# Side-chain swaps at a nanobody interface with NapD

The target is the chaperone NapD from Oceanospirillales, possibly a single domain of it, and the binder is a 122-residue nanobody. All structures and changes in binding described here come from computation, not experiment.

Target sequence: MSKCTQQPIDICGLVILSKPDLMPQVKQQLTSIPGLVIHACDESGRMAVTIEDTSITNKNHLPTPVVDNIDNIWSIRGVVDVSLAYSHCE

Starting nanobody: EVQLQASGGGFVQPGGSLRLSCAASGADLDYGSFGWFRQAPGKEREFVSAINLGNRERHYYADSVKGRFTISRDNSKNTVYLQMNSLRAEDTATYYCAWGLIFLRGGNYQYWGQGTQVTVSS

Predicted structure:
């Protein structure tokens, strides 16, 4: 376990693999994850994303730990794999 | 359209157990998240437990219930359960189940069931 998993993670870079036929649906559902930004995608169904802590985003939204939002990616229909590219914590 | 029906509440003595059920209909429930929340009189609604569905199922618990409550599901019945053991007076509340595309600790889920009352008193 890395030291950063014991502290709140400020931002993560991830590679999401989706079934190519479901990538439009996966992209749409990813927009429901707070602090997630899609930076690139390709025809194989891979998407490069970041997730960051959104403690200041919505007035009625409690901050969700970045690790919970990583788990939320796995709950999306069509997601095959989620790989960590980097993480940063303070 | 997702419809949720919570049940299983009741009156129980401290140290006792109850099992809540949340039956769902109207959606593909192999994905997304179910959450349990509770609200006691005079208090804000608070997160209790959640289960993320999909290719990697995950369970979440508020610190106040960890070790005493267990979330589970039965896909054949489209139902999520909350087993509540070692109940305490402070667990007294109306319990709500909710479903949405993702787990949100703050409770901004898309669909909500009606509440079921849990009362823990001697």
């Amino acid at each position: 376990m890395s030291k950063c998993t014991q502290q709140p993670i400020d931002i993560c870079g991830l590679v999401i693999l989706s079934k190519p036929d479901l990538m439009p649906q996966v992209k749409q559902q990813l927009t429901s994850i707070p602090g997630l930004v899609i930076h690139a995608c390709d025809e194989s169904g891979r998407m490069a994303v970041t997730i960051e802590d959104t403690s200041i985003t919505n007035k009625n939204h409690l901050p969700t730990p970045v690790v919970d939002n990583i788990d939320n990616i796995w709950s999306i229909r069509g997601v095959v794999d989620v790989s960590l590219a980097y993480s940063h914590c303070e | 359209e997702v419809q949720l029906q919570a049940s299983g509440g009741g009156f129980v003595q401290p140290g006792g157990s109850l099992r809540l059920s949340c039956a769902a209909s109207g959606a593909d429930l192999d994905y997304g998240s179910f959450g349990w929340f509770r609200q006691a009189p005079g208090k804000e609604r608070e997160f209790v437990s959640a289960i993320n569905l999909g290719n990697r199922e995950r369970h979440y618990y508020a610190d106040s219930v960890k070790g005493r409550f267990t979330i589970s599901r039965d896909n054949s019945k489209n139902t999520v359960y909350l087993q509540m053991n070692s109940l305490r007076a402070e667990d007294t509340a109306t319990y709500y189940c909710a479903w949405g595309l993702i787990f949100l600790r703050g409770g901004n889920y898309q669909y909500w069931g009606q509440g079921t009352q849990v009362t823990v008193s001697s």

Numbering is sequential along each chain rather than by an antibody scheme. In the starting design, CDR1 lies against target S75, I76 and R77. CDR2 and framework Y60 engage target D71, N72, W74 and V79. CDR3 covers target Q29, S32, I33, D68 and N72, with R105 forming a salt bridge to D68. Every swap is in the nanobody, and each mutant is built on the running best, initially this design.

## CDR2 and CDR3 around the target helices

The first mutant combines N55S, L101P and G106P. N55 packs on target W74 and hydrogen-bonds to the backbone of W74 and V79. L101 packs on target Q29 and bonds through its backbone to S75, while G106 grazes target L62. In a word, predicted binding is worse. No reliable pose emerges. Proline restricts the backbone and lacks an amide hydrogen, which may disturb CDR3, but the three effects cannot be separated.

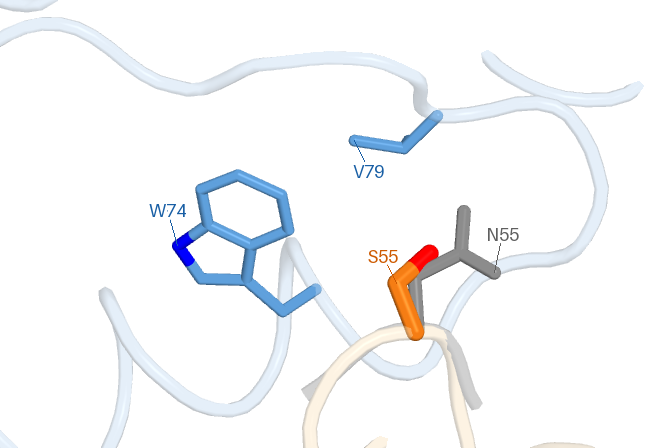
N55S overlaid on the earlier pose near target W74 and V79, with the old side chain gray, the new one orange and target residues blue. Dashes in these pictures mark polar contacts in a single prediction; the text counts only contacts that most of the models share.

F103L replaces a ring that packs on target D68, at a position whose backbone bonds to N72. According to the calculation, F103L appears to boost binding, and it is carried forward. Leucine keeps both contacts, so they do not explain the gain; the smaller side chain may simply fit more easily.

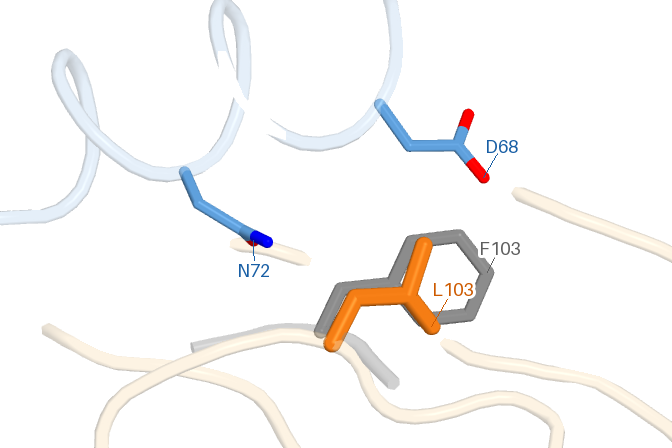
F103L beside target D68 and N72.

## CDR1 and CDR2 at target S75

G32R adds a long, charged side chain where glycine makes a backbone hydrogen bond with target S75. Judged against the running best, the variant's predicted hold is looser, and it has no dependable pose. Arginine may be hard to accommodate while the two backbones sit this close.

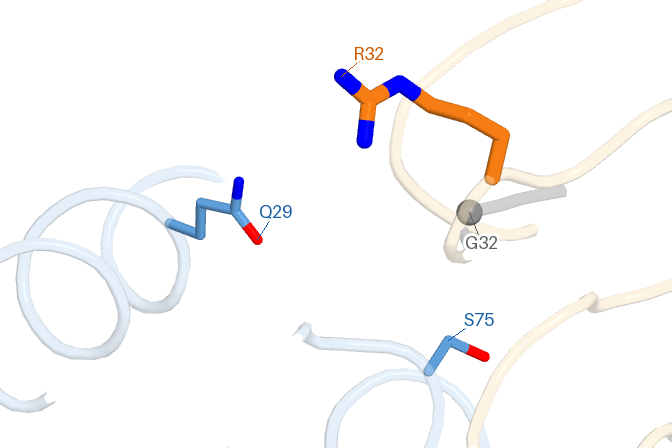
G32R with target Q29 and S75.

N52L replaces an amide that hydrogen-bonds to target N72. The variant shows better predicted binding and becomes the running best. L52 packs on target D71 and S75, and the pose shifts. N55 gains a backbone bond to S75 but stops packing on W74, while the G32–S75 bond and Y31's packing on target R77 disappear. Nonpolar packing seems to suit this spot better than the original hydrogen bond.

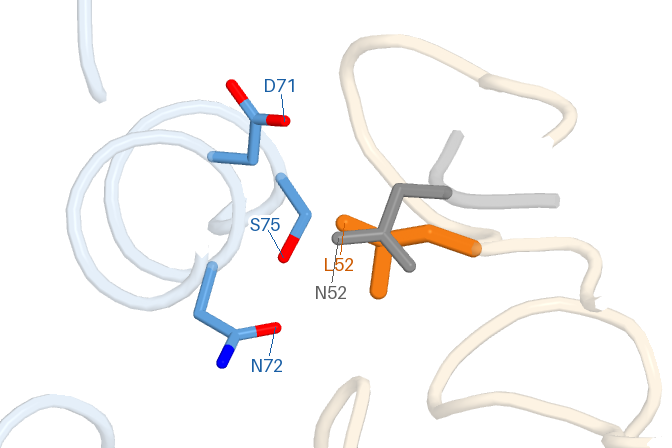
N52L among target D71, N72 and S75.

## The CDR3 edge and the CDR2 contacts

N108I alters a residue that only brushes target L62. The swap appears strongly detrimental to predicted binding, leaving no credible pose. So faint a contact does not explain this, although asparagine may help shape the loop.

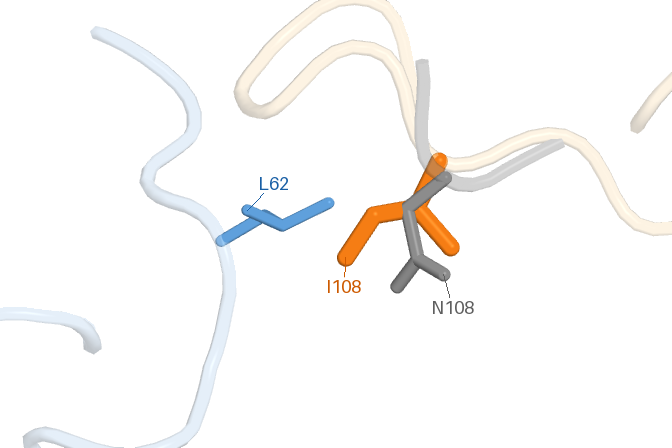
N108I overlaid on the earlier pose near target L62.

The next mutant carries L52F, N55S and G106R. L52 packs on target D71 and S75, N55 bonds to the backbone of target W74, S75 and V79, and G106 skims target L62 and P63. In short, predicted binding is far worse, and the complex cannot be placed with confidence. Crowding at 52, lost bonds at 55 or reduced flexibility at 106 could each contribute.

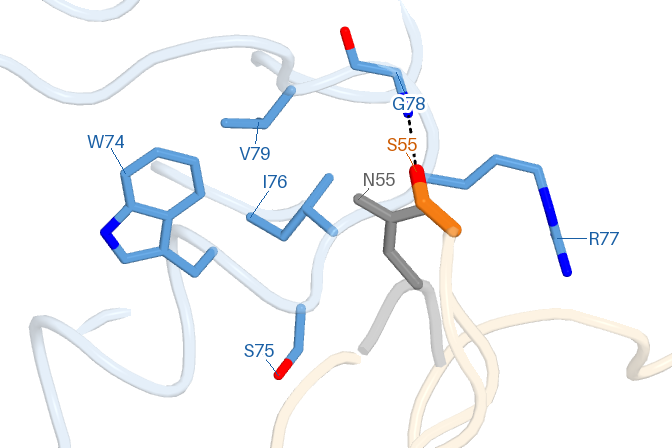
N55S beside target W74, S75, I76, R77, G78 and V79.

I102T, L104M and N108K come together. I102 packs on target I33 and N72, whereas L104 and N108 lie just within reach of target T64 and L62, respectively. In the model, the combination appears to compromise binding severely, with no settled pose. Threonine offers I33 less nonpolar surface, but position 108 has already proved sensitive on its own.

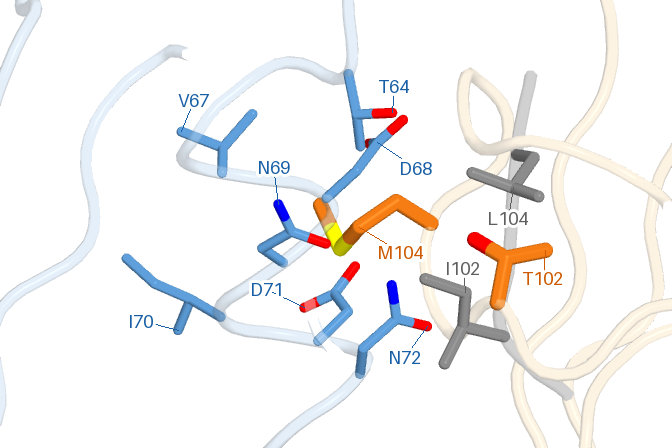
L104M and I102T overlaid on the earlier pose near target T64 and the stretch from V67 to N72.

L52P, L53G and R56A all fall in CDR2, where L52 rests on target D71 and S75, L53 grazes S75 and R56 packs on W74. Against the running best, this variant's predicted hold is much looser. No trustworthy pose is found, plausibly because the swaps both remove packing surface and change the loop's backbone preferences.

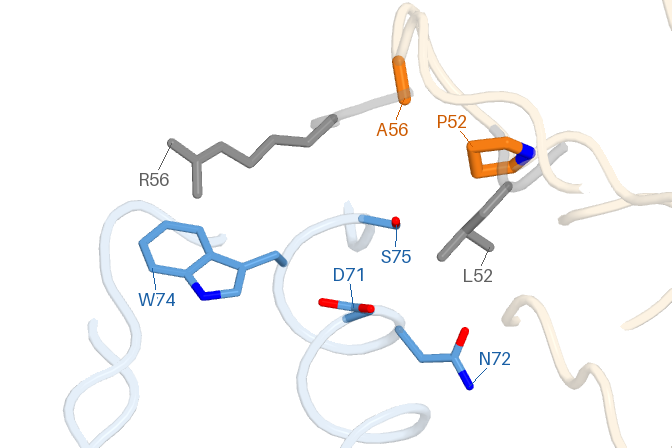
L52P and R56A with target D71, N72, W74 and S75.

Another mutant joins L52H, L101Y and I102L. Beforehand, L52 packs on target D71 and S75, L101 on S32, and I102 on I33 and N72. The variant shows much poorer predicted binding. H52 packs on D71, N72 and S75 and hydrogen-bonds to the latter two, and L102 keeps isoleucine's partners. However, Y101 makes no consistent contact, and binder R58 stops packing on D71. The added hydrogen bonds apparently do not offset the other changes.

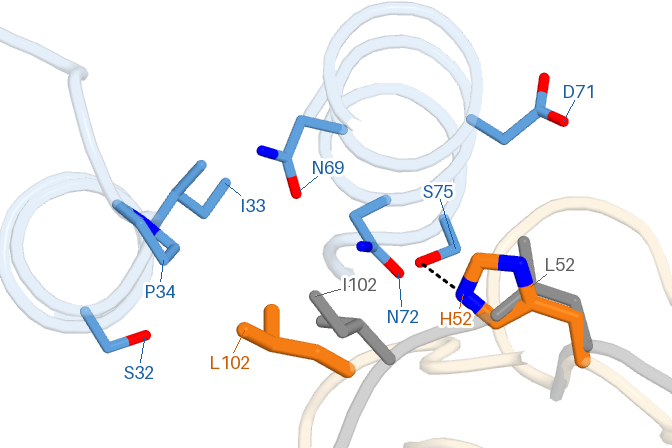
I102L and L52H with target S32, I33, P34, N69, D71, N72 and S75.

L53F enlarges a residue that scarcely reaches target S75. It appears highly detrimental to predicted binding and yields no reliable pose. The contacts offer no explanation, though the ring might disturb the nanobody's own loop packing.

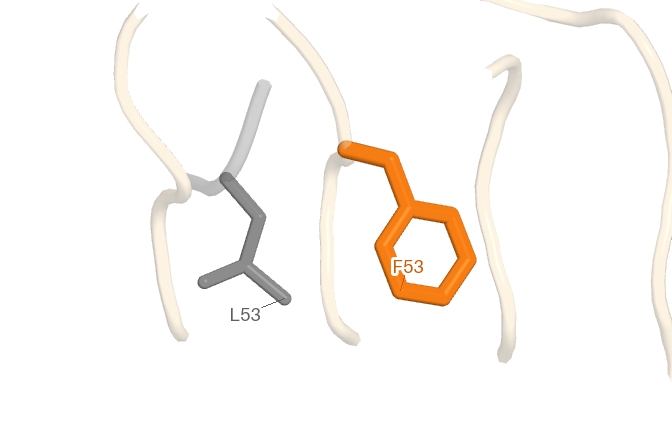
L53F, with no target residue close enough to be drawn.

## CDR3 at target I33 and P34

I102D puts a carboxylate where isoleucine packs on target I33 and N72. Summed up briefly, predicted binding is much worse, with no convincing pose. Burying a charge against nonpolar I33 is probably costly.

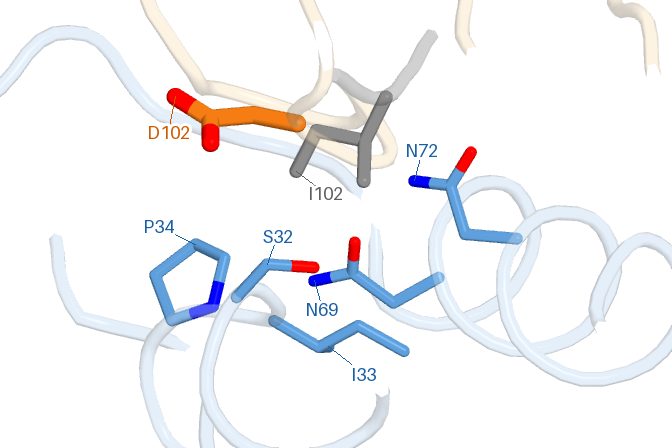
I102D overlaid on the earlier pose near target S32, I33, P34, N69 and N72.

G32R, I102F and L104F are introduced together. G32 now has no persistent target contact, I102 packs on target I33 and N72, and L104 brushes T64. By the calculation, the trio appears to boost binding, and all three swaps are carried forward. F102 spans target Q29, S32, I33, N72 and I76, F104 packs on P34, and R32 has no lasting partner. The pose shifts: Y31 gains packing on target I76 and R77, and L101 on Q29, while the N55–S75 bond and R56–W74 packing are lost. Broader aromatic coverage is a plausible cause, though no swap can be credited alone. R32 may be tolerated here because the G32–S75 bond was already gone.

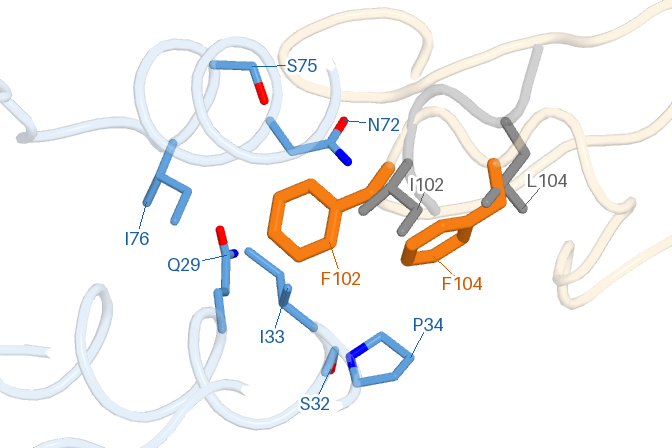
I102F and L104F against target Q29, S32, I33, P34, N72, S75 and I76.

## Contacts from all three loops

L52H, now alone, replaces the leucine lying on target D71 and S75. Relative to the running best, its predicted hold is far looser. H52 packs on D71 and N72 and hydrogen-bonds to N72. Binder R32 now packs on S75 and bonds to its backbone, and N55 packs on W74, but Y31 leaves I76 and R77. As with asparagine, a polar residue bonded to N72 seems to serve less well than leucine.

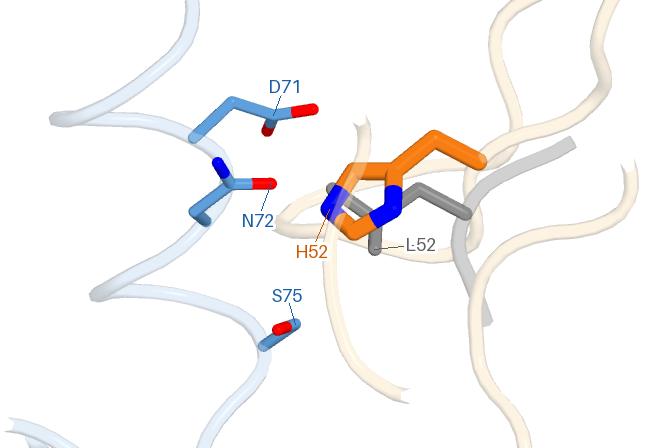
L52H beside target D71, N72 and S75.

F102L, L103I and G106A all alter CDR3. F102 covers the patch around target I33, L103 packs on D68 and bonds through its backbone to N72, and G106 grazes L62. The variant shows far poorer predicted binding and lacks a dependable pose. Loss of the ring, new branching near the backbone and loss of glycine's flexibility are all possible causes.

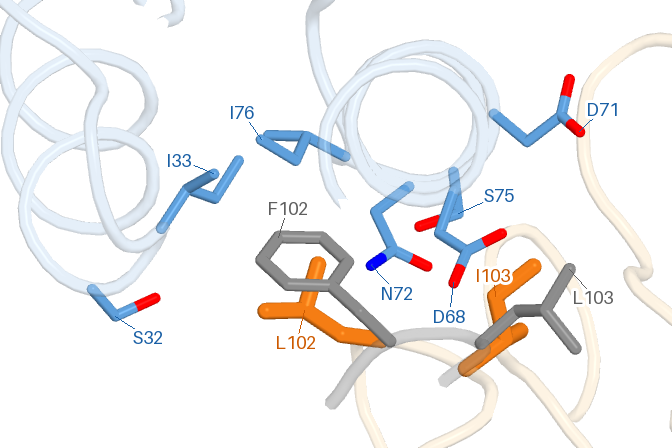
F102L and L103I with target S32, I33, D68, D71, N72, S75 and I76.

F104E exchanges the ring on target P34 for an acid. It appears detrimental to predicted binding. E104 holds no steady contact, suggesting that proline's nonpolar ring favors an aromatic neighbor over a charged one.

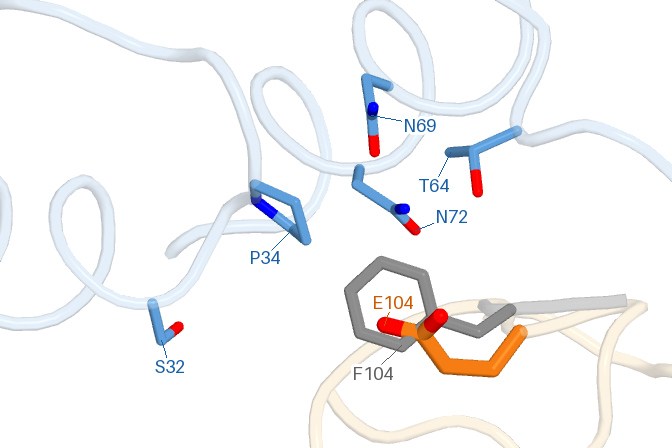
F104E near target S32, P34, T64, N69 and N72.

Y31T shortens the side chain that packs on target I76 and R77. Put simply, predicted binding is far worse, and no credible pose remains. Threonine probably cannot cover that loop as tyrosine does.

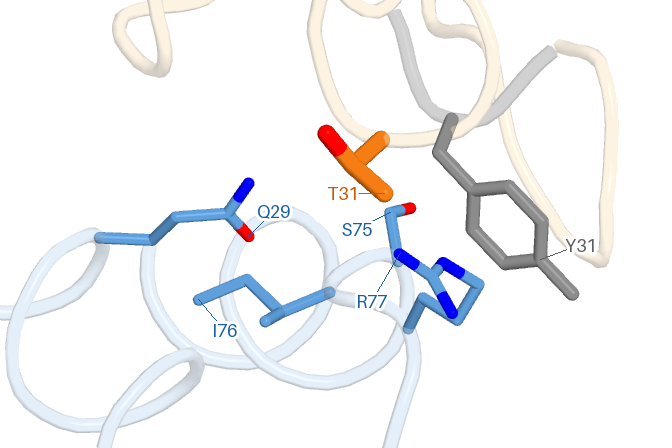
Y31T with target Q29, S75, I76 and R77.

## The overall interface

The best design carries G32R, N52L, I102F, F103L and L104F. It is predicted to bind far better than the starting design, with moderate confidence in the modelled interface.

Final nanobody: EVQLQASGGGFVQPGGSLRLSCAASGADLDYRSFGWFRQAPGKEREFVSAILLGNRERHYYADSVKGRFTISRDNSKNTVYLQMNSLRAEDTATYYCAWGLFLFRGGNYQYWGQGTQVTVSS

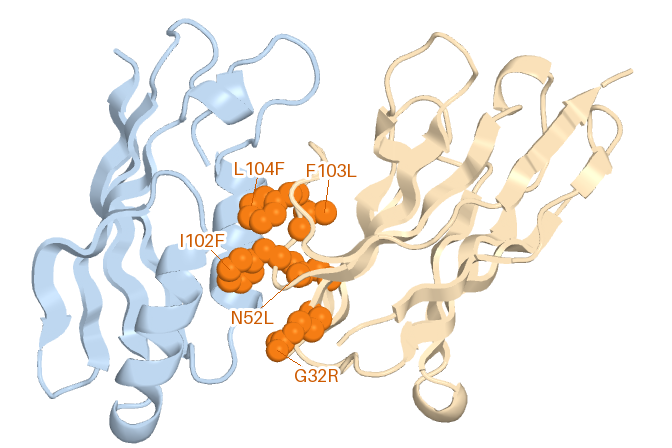
The whole final complex, with the target pale blue, the binder pale orange and side chains that differ from the start as orange spheres.

The predictions favor broad nonpolar packing on this target. Aromatic residues suit binder position 31 against target I76 and R77, position 102 over the I33 patch, and position 104 on P34. Leucine suits position 52 against target D71 and S75, and position 103 against D68, where the binder backbone also bonds to N72. L101 adds packing on target Q29. Binder R58 and Y60 make polar contacts with target D71, as R105 does with D68, although none of these three was varied.

The predictions disfavor acids at binder positions 102 and 104, threonine at 31, and histidine or asparagine at 52, despite their hydrogen bonds. Lightly contacting positions also call for caution: L53F and N108I each sharply reduce predicted binding, and every mutant that replaces G106 fares worse, though always alongside other swaps.